The target was a heavy metal transport/detoxification protein from Propionibacteriaceae, possibly a single domain of it, and the binder was an antibody Fv. The site spanned a helix and the neighbouring loops and strands.

Target sequence: MKSKYVVTGMTCGHCVNHVTEEVSALPGVRKVKVKLDDGSMAITSAEPIDFDAIKAAVTEAGEDYQVQPA

Starting design: VH: QVQLQESGPGLVKPSETLSLTCTVSGGSLTSEHLHWGWIRQPPGKGLEWIGSIDPSGSTNYNPSLKSRVTISVDTSKNQFSLKMNSMTAADTAVYYCARIVNPPDYYDPGRILAYFSYWGQGTLVTVSS VL: QSALTQPPSVSGAPGQRVAISCTGSSAEFGTDNYVHWYQQLPRTAPKLLIYGGSNRRSGVPDRFSGSQSGTSASLVITGLQPEDEADYFCQSYPKSSGITVFGTGTKVTVL

Predicted complex (target, then binder):
């Protein structure tokens, strides 16, 4: 299944790489696509991913980042 | 937090096969952006990459070891494994498993990151008769 | 097996600057890859310090910096501290070969 989010606070492509790393580590995540231009994040997974887990992973990538459902 | 732990025998006889398993906790082996690797370090020496595997089972091996190395993954157990045939005293080393972050770089998609983000604590394997 | 070339050792007094070079052929470095750096404290596993040439891993002090150009990369430690005494390894991933190459390693000694 594919779930969509918006990540704010990313200012560079290395931020995107770090968010990708942290979200990819969550159980059940198969693919993560993050765009810097609009902050969109799409997650492909077999099962729904708990939003609190997604928030924690994004915060781990950067303390100033925030994420909301799209 | 992701943790990796190597397990397997610490002593292997010459000519026999080493079999090691890495158990991943706090994360999973399902993302196409993460690969899983084995590295070794002979005592007092440098790091030597052995090989890596992605979630689909696709492998890359160090050409100097390729003829005797097999890496496999079991996503249902959150484990990946190393088998190395025909062990000799020269294979005595600390063996590490590690997580590899491997997406194309956002700024330059022609570049691949491929860095080792987390390492296990390592397990010493001694080859002795 | 190919390896990236690093000096075997460098030393400095506390507070000083040390630099570690990492060099290789185009086959070992490639033109479209990054160099990454690892710190290995005595009897511990390596730990990622710098990735993508110059990006510090979370929690790494800003006295560590990395740069790369052509077939050469450098790790610089300013304000050297006693706890920085360790082995340091560079690593590359030449896209054309699909293999990982580690540097020969550098022992940093704090005097």
């Amino acid at each position: 299944m594919k779930s969509k989010y918006v990540v704010t606070g990313m200012t560079c492509g290395h931020c995107v790489n770090h968010v990708t790393e942290e979200v990819s580590a969550l159980p059940g995540v198969r693919k993560v696509k993050v765009k810097l231009d609009d902050g969109s994040m799409a997650i492909t997974s077999a099962e729904p991913i708990d939003f609190d887990a997604i928030k924690a992973a994004v915060t781990e990538a950067g303390e100033d980042y925030q994420v909301q459902p799209a | 937090q992701v943790q990796l732990q190597e397990s397997g025998p610490g002593l292997v006889k010459p000519s026999e096969t080493l079999s090691l398993t890495c158990t991943v906790s706090g994360g999973s082996l399902t993302s196409e952006h993460l690969h899983w690797g084995w590295i070794r370090q002979p005592p007092g020496k440098g790091l030597e990459w052995i090989g890596s595997i992605d979630p689909s089972g696709s492998t890359n091996y160090n050409p100097s070891l390729k003829s005797r190395v097999t890496i496999s993954v079991d996503t249902s157990k959150n484990q990946f494994s190393l088998k190395m045939n025909s062990m000799t005293a020269a294979d005595t080393a600390v063996y590490y498993c590690a997580r590899i972050v491997n997406p194309p770089d956002y700024y330059d998609p022609g570049r691949i990151l491929a860095y080792f983000s987390y390492w296990g604590q390592g397990t010493l394997v001694t080859v002795s008769s | 097996q190919s390896a990236l070339t690093q000096p075997p050792s460098v030393s400095g007094a506390p507070g000083q600057r040390v630099a570690i070079s990492c060099t290789g052929s185009s086959a070992e470095f490639g033109t479209d890859n990054y160099v990454h750096w690892y710190q290995q404290l005595p009897r511990t596993a390596p730990k990622l310090l710098i990735y993508g040439g110059s990006n510090r891993r979370s929690g790494v002090p800003d006295r560590f910096s990395g740069s790369q150009s052509g077939t050469s990369a450098s790790l610089v430690i300013t304000g050297l501290q006693p706890e920085d005494e360790a082995d340091y390894f560079c690593q590359s991933y030449p896209k054309s070969s699909g293999i990982t190459v580690f540097g020969t390693g550098t022992k940093v000694t704090v005097l």

Numbering was sequential along each chain. Below, binder residues carry VH or VL, and residues without a chain label belong to the target. All structures and outcomes came from computational predictions of the interface, not from measurement.

In the starting model, CDR-H3 lay along the target helix from Gly13 to Glu21 and reached across to Leu36. CDR-H1 covered the end of that helix at Ser24 and Ala25, the following loop, and the strand from Arg30 to Val32. CDR-L2 met His14 and Glu21. Each trial was built on and compared with the reference, the best design up to that point.

Trial 1 introduced VH H33F, and the variant's predicted binding underperformed the reference. VH His33, in CDR-H1, had rested against Thr20, Lys31 and Val32 and hydrogen-bonded to the Val32 backbone. A phenyl ring cannot form that bond, which may have mattered in this background, but the variant could not be placed reliably on the target. The starting design remained the reference.

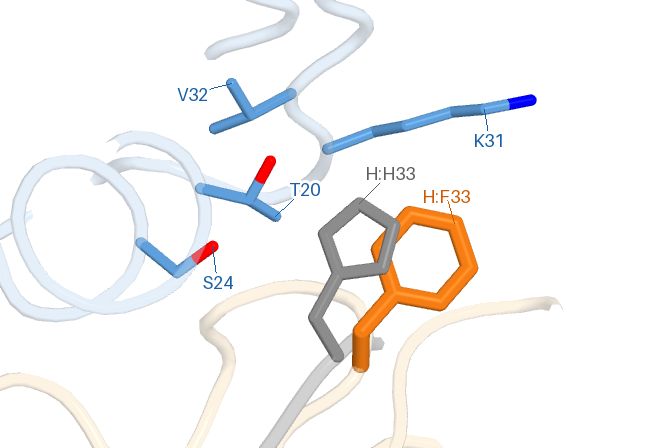
VH H33F, laid onto the earlier design's pose, near Thr20, Ser24, Lys31 and Val32, with the old side chain gray, the new one orange and target residues blue. In every panel, a dashed line is a polar contact in that particular model; a bond that most other predictions lack is treated as absent in the text.

Trial 2 combined VH T30V and VH Y106F, which together were detrimental to predicted binding. VH Thr30 in CDR-H1 had hydrogen-bonded to the Val29 backbone. VH Tyr106 in CDR-H3 had done the same with Leu36 while lying against Gly13 and Val16. Each substitution removed a hydroxyl while roughly preserving shape, suggesting a role for at least one of these polar groups. The modelled pose was uncertain, and neither change was kept.

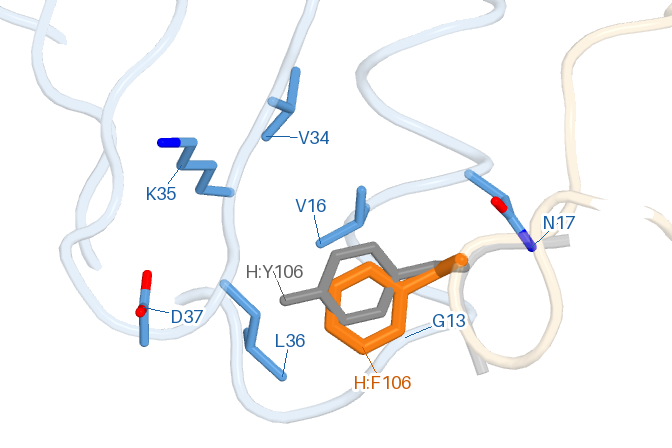
VH Y106F with Gly13, Val16, Asn17 and Leu36.

In trial 3, VH D105G with VH Y115S diminished predicted affinity relative to the reference. Within CDR-H3, VH Asp105 had hydrogen-bonded to Asn17, and VH Tyr115 had both covered Glu21 and hydrogen-bonded to it. The much smaller replacements probably could not reach these helix residues, although no dependable pose emerged to confirm this. The pair was discarded.

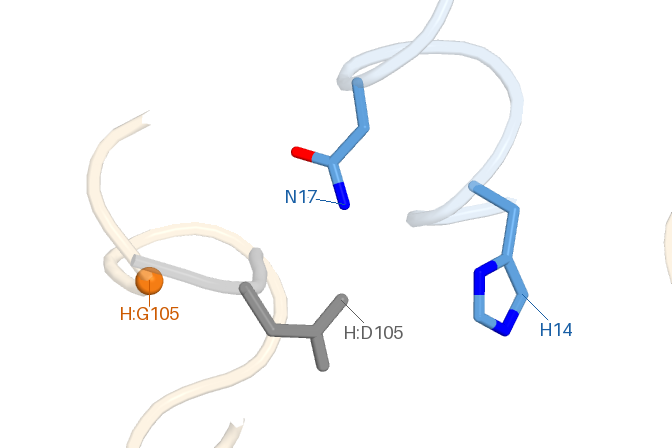
VH D105G with His14 and Asn17.

In trial 4, VH P103M with VL N55H gave a predicted affinity gain. VH Pro103 in CDR-H3 had made no consistent target contact, whereas methionine lay across Asn17, Thr20 and Glu21. In CDR-L2, VL His55 preserved the asparagine's packing and hydrogen bond with His14. VH Asp105 switched its bond from Asn17 to His14, the VH Pro104 backbone engaged Asn17, and VH Ser28 bonded to the Gly28 backbone. A flexible hydrophobic side chain plausibly suited the helix surface, but neither substitution was tested alone. Both entered the reference.

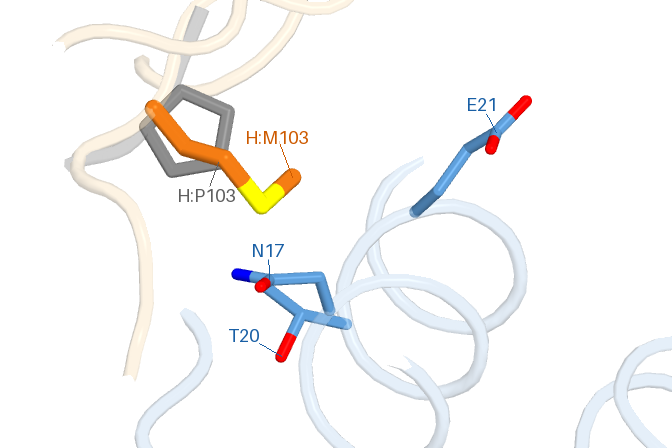
VH P103M with Asn17, Thr20 and Glu21.

Trial 5 paired VH T30K with VH P104L, and this variant was predicted to bind less well than the reference. Lysine replaced the short side chain bonded to Val29 and added positive charge near the basic Arg30 and Lys31. Leucine removed a proline that may have held the CDR-H3 backbone in position against Asn17. With the pose unresolved, either explanation remained possible. The reference was unchanged.

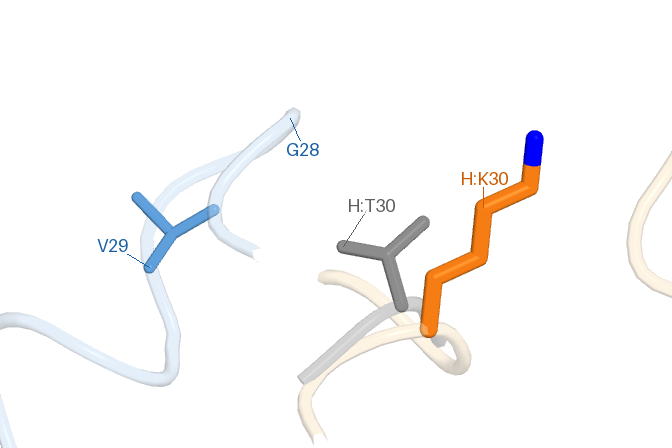
VH T30K with Gly28 and Val29.

Trial 6 tested VH L34V, which was strongly detrimental to modelled binding. VH Leu34 in CDR-H1 had nestled against Ser24 and Ala25 at the end of the helix. Valine is also hydrophobic, but it is shorter and branches closer to the backbone, so reach and shape appeared to matter. The variant lacked a trustworthy pose, and leucine was retained.

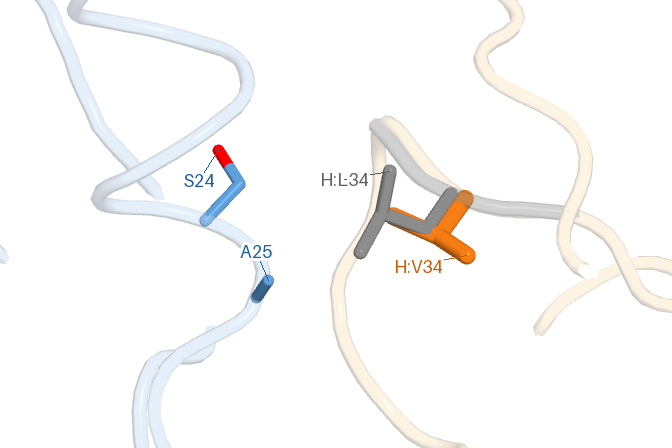
VH L34V with Ser24 and Ala25.

In trial 7, VH Y106I with VH Y107H left predicted affinity greatly diminished. VH Tyr106 had spanned Gly13, Val16, Lys35 and Leu36, while its CDR-H3 neighbour VH Tyr107 had rested on Gly13 and bonded to its backbone. Isoleucine offers neither a flat ring nor a hydroxyl for the Leu36 backbone, which made it a plausible cause. However, the histidine's share could not be separated, and the complex was not modelled with confidence. Neither substitution was adopted.

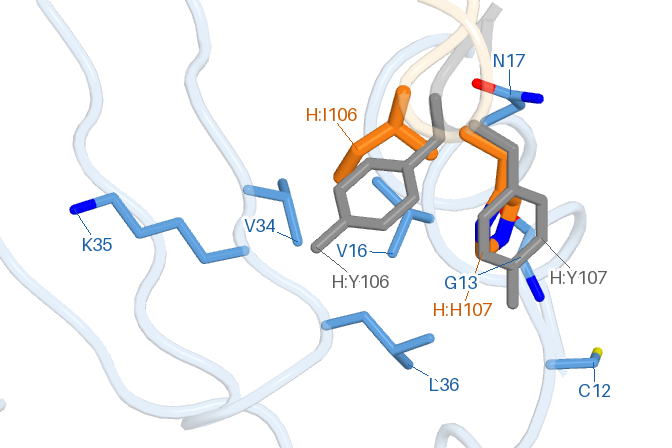
VH Y106I and VH Y107H with Cys12, Gly13, Val16, Lys35 and Leu36.

In trial 8, VH S31G with VH M103N produced a large predicted affinity loss. VH Ser31 in CDR-H1 had hydrogen-bonded to Ser24 and paired its backbone with Val29. Glycine removed the hydroxyl and may have loosened the loop, while asparagine offered a shorter, more polar cover for the helix than methionine. No reliable pose was available to test these inferences, and both changes were dropped.

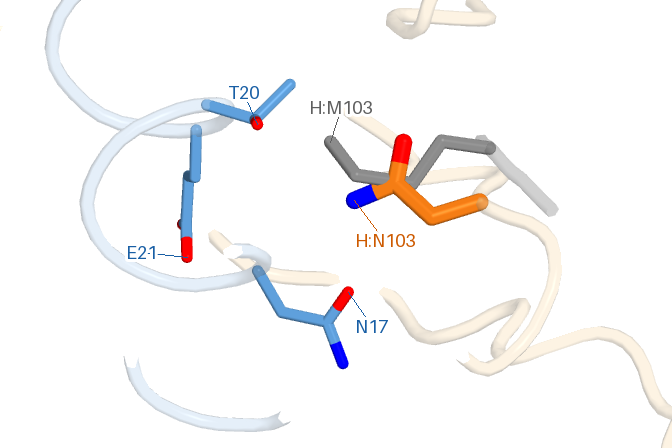
VH M103N with Asn17, Thr20 and Glu21.

Trial 9 introduced VH L34K, and the variant's predicted binding fell far below that of the reference. Lysine had the length that valine lacked, but it brought a charge to the contact with Ser24 and Ala25. Its placement was again uncertain. Together, the two variants suggested that this position needed both leucine's shape and its nonpolar character, and leucine stayed.

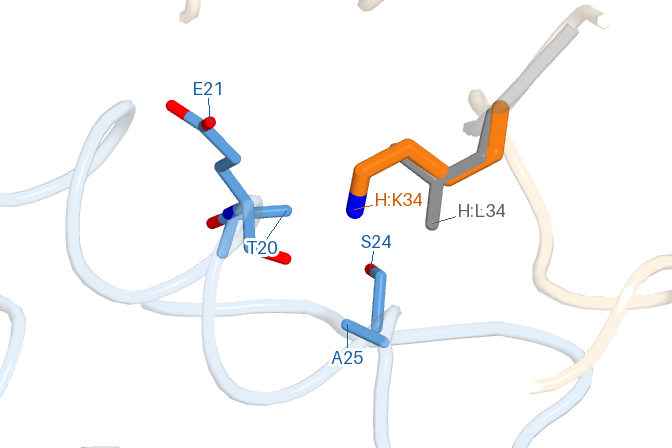
VH L34K, laid onto the earlier design's pose, with Thr20, Glu21, Ser24 and Ala25.

Trial 10 tested VH Y107D, which was highly beneficial to predicted binding. Aspartate still touched Gly13 but gave up the tyrosine's bond to its backbone. Elsewhere, framework residue VL Tyr51 gained packing and a hydrogen bond with His14, and VH Asp105 regained Asn17. The bonds from VH Ser31 to Ser24 and from VH Pro104 to Asn17 disappeared, as did the contact of VH Met103 with Glu21. A small acidic residue may have let the Fv settle better around the start of the helix, where negative charge is often favorable. This variant became the reference.

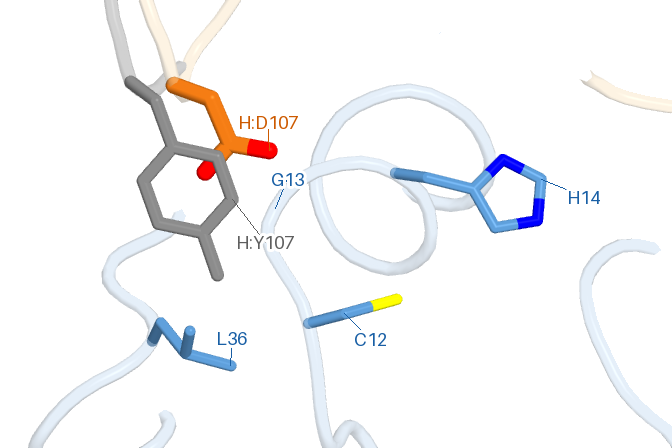
VH Y107D with Cys12, Gly13, His14 and Leu36.

In trial 11, VH S31V with VL H55L sharply reduced predicted affinity. Valine still touched Ser24, and leucine still touched His14, but the backbone pairing of VH residue 31 with Val29 was lost. CDR-H1 also lost the contacts of VH Ser28 with Pro27, VH Thr30 with Val29 and VH His33 with Thr20. Added CDR-H3 contacts with His14, Asn17 and Glu21 did not compensate. The branched valine may have displaced CDR-H1, though a cost from the VL change could not be excluded. Neither was carried forward.

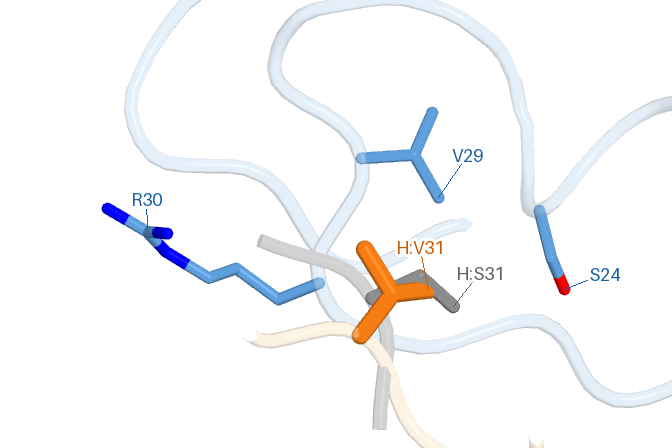
VH S31V with Ser24, Val29 and Arg30.

In trial 12, VH H33F, now in a background containing VH Met103, VH Asp107 and VL His55, gave a large predicted affinity gain. Histidine had touched Thr20, Ser24, Lys31 and Val32 and bonded to the Val32 backbone, whereas phenylalanine kept only Thr20. VH Ser31 gained a bond to the Ser24 backbone but lost its packing there, and VH Ser28 and VH Thr30 lost their bonds to the target loop. This sparser set of contacts did not explain the improvement. The contrast with trial 1 indicated that the effect depended on the earlier substitutions, perhaps through a shared nonpolar patch with VH Met103 over Thr20. Phenylalanine joined the reference.

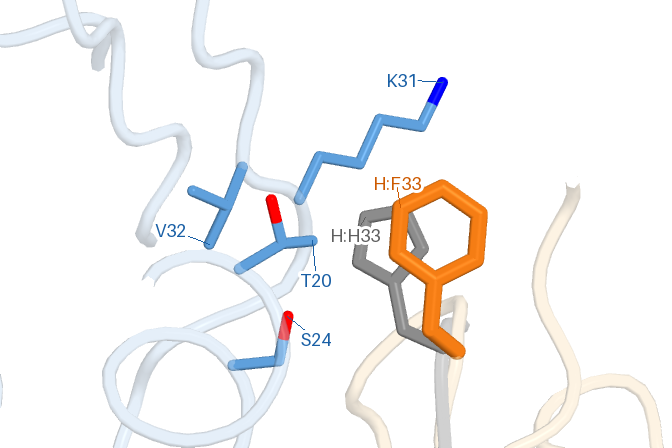
VH H33F with Thr20, Ser24, Lys31 and Val32.

Trial 13 combined VH G26M and VH Y115N, and predicted binding underperformed the reference. At the edge of CDR-H1, methionine only grazed Ala25 and Pro27, as glycine had. Asparagine lost the tyrosine's hold on Glu21, and the salt bridge from VL Arg57 to Glu21 also vanished. Weakening of this polar network was the likelier cause, consistent with trial 3, although neither trial isolated it. The pair was set aside.

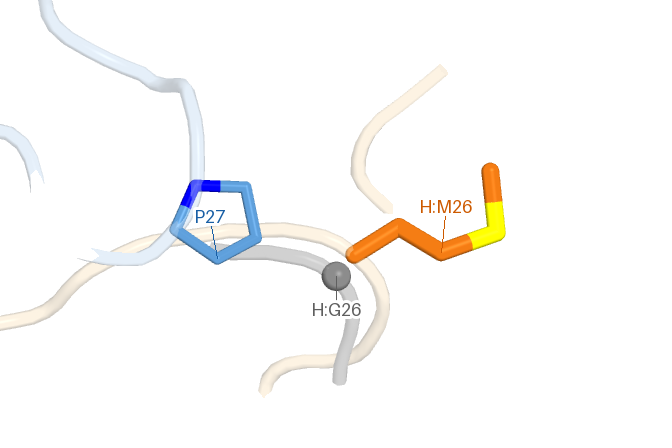
VH G26M with Pro27.

Trial 14 paired VH G26L with VH S31L, a combination that was strongly detrimental to expected binding. VH Gly26 had been peripheral, but VH Ser31 had bonded to the Ser24 backbone, and leucine would put bulk in place of that hydroxyl. The pose could not be established. Serine thus appeared preferable to glycine, valine or leucine, though each replacement had come with a second change. The reference stood.

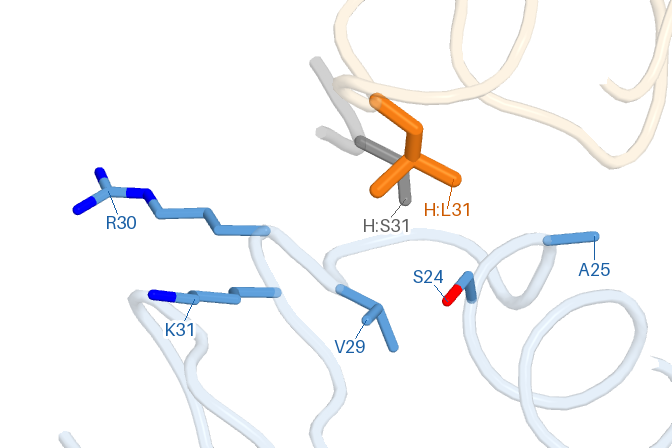
VH S31L with Ser24, Ala25, Val29, Arg30 and Lys31.

In trial 15, VH T30L with VH Y106R markedly diminished predicted affinity. VH residue 30 only skimmed Val29 and Arg30 before and after. Arginine kept the contacts with Gly13 and Val16 and the backbone bond to Asn17, but lost Lys35 and Leu36. It instead leaned on Asn17 and bonded to the Val34 backbone, while VH Asp107 gained a bond to Gly13. A flexible cation probably fitted this largely nonpolar patch beside Lys35 less well than tyrosine. Both substitutions were rejected.

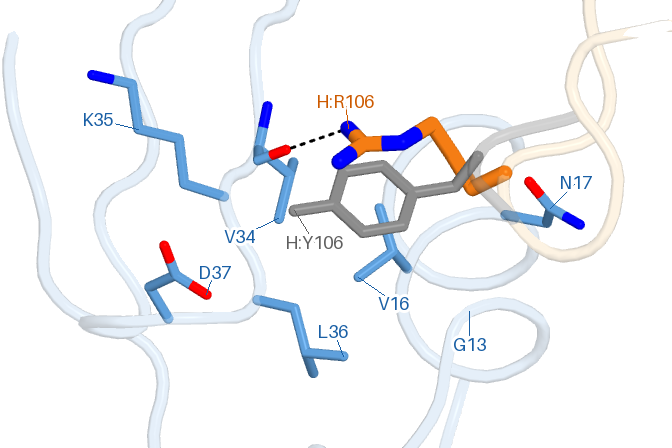
VH Y106R with Gly13, Val16, Asn17, Val34, Lys35 and Leu36.

In trial 16, VH G27D gave approximate parity in predicted affinity. VH Gly27 in CDR-H1 had only brushed Ala25 and Pro27. Aspartate formed a salt bridge with Arg30, along with packing and a backbone bond to Gly28. VH Ser31 gained a bond to the Val29 backbone, while VH Ser28 lost Pro27. At this edge of the site, the new polar contacts may only have repaid the cost of displacing water. Glycine was retained.

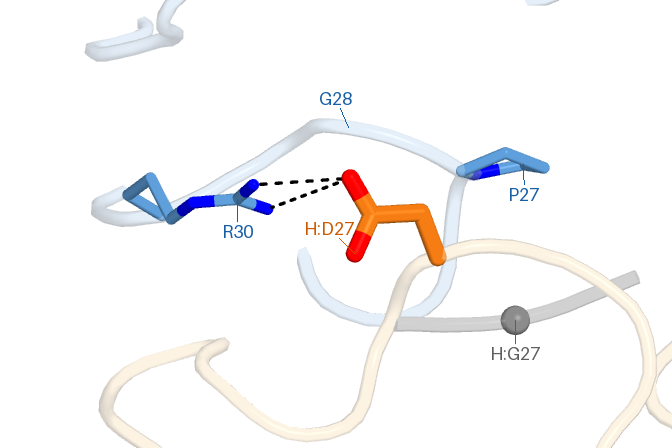
VH G27D with Pro27, Gly28 and Arg30, showing the old binder laid onto the new pose.

Trial 17 introduced VH M103F, and the variant was predicted to bind more weakly than the reference. Phenylalanine kept methionine's contacts with Asn17 and Thr20 and added Glu21, but VH Asp107 lost its contact with Gly13. The rigid ring may have shifted CDR-H3 where methionine could adapt to the helix. Methionine was kept.

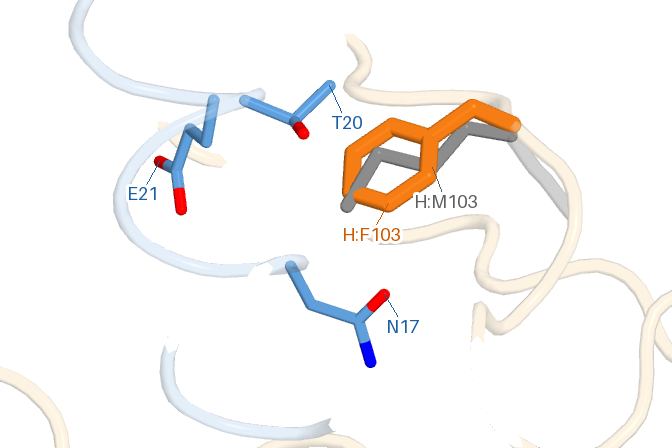
VH M103F with Asn17, Thr20 and Glu21.

Trial 18 tested VH E32R, which was severely detrimental to predicted binding. Like glutamate, arginine at this CDR-H1 position paired its backbone with Arg30 and lay against Lys31. Since the contacts were unchanged, repulsion from these basic target residues was the likely explanation. The substitution was not adopted.

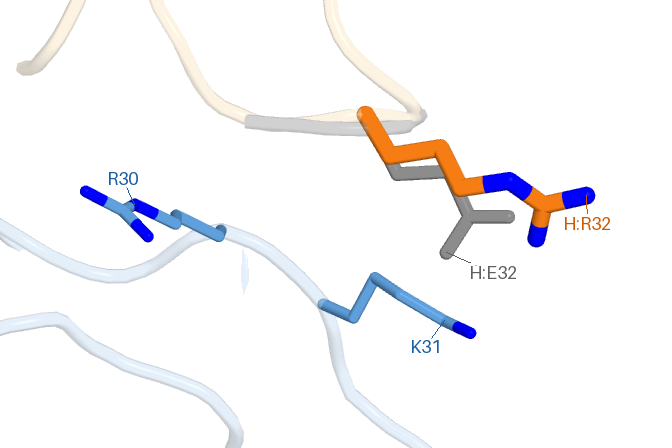
VH E32R with Arg30 and Lys31.

The best design overall came from trial 12 and carried VH H33F, VH P103M, VH Y107D and VL N55H. Its interface was modelled with confidence, and its predicted binding was far better than that of the starting design.

Final design: VH: QVQLQESGPGLVKPSETLSLTCTVSGGSLTSEFLHWGWIRQPPGKGLEWIGSIDPSGSTNYNPSLKSRVTISVDTSKNQFSLKMNSMTAADTAVYYCARIVNMPDYDDPGRILAYFSYWGQGTLVTVSS VL: QSALTQPPSVSGAPGQRVAISCTGSSAEFGTDNYVHWYQQLPRTAPKLLIYGGSHRRSGVPDRFSGSQSGTSASLVITGLQPEDEADYFCQSYPKSSGITVFGTGTKVTVL

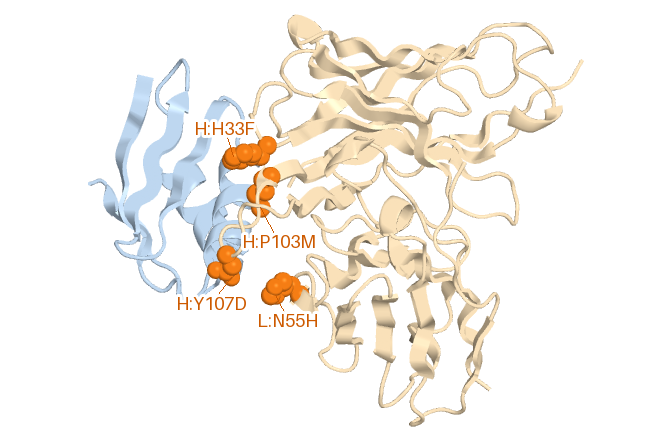
The whole final complex, with the target pale blue, the binder pale orange and side chains that differ from the start as orange spheres.

Along the target helix, the predictions favored a small acidic residue at VH 107 beside Gly13, flexible methionine at VH 103 over Asn17 and Thr20, and leucine at VH 34 against Ala25. Phenylalanine at VH 33 was favored over Thr20 only once the CDR-H3 and CDR-L2 changes were present. On the basic strand, glutamate at VH 32 was strongly preferred to arginine. Paired substitutions gave less direct support for tyrosine at VH 106 between Gly13 and Leu36, serine at VH 31 beside Ser24, and tyrosine at VH 115 on Glu21. Salt bridges from VH Arg99 and VL Arg57 to Glu21, the bond from VH Asp105 to Asn17, and the packing of VL Tyr51 and VL His55 on His14 completed the main interface.

The predictions disfavored positive charge facing Arg30 and Lys31, a shorter or charged residue at VH 34, a phenyl ring at VH 103 and, more tentatively, loss of the hydroxyl-bearing side chains at VH 31, 106 and 115. Extra contacts at the edge of the site brought no predicted benefit, so shape and charge compatibility appeared to be better guides than the number of contacts.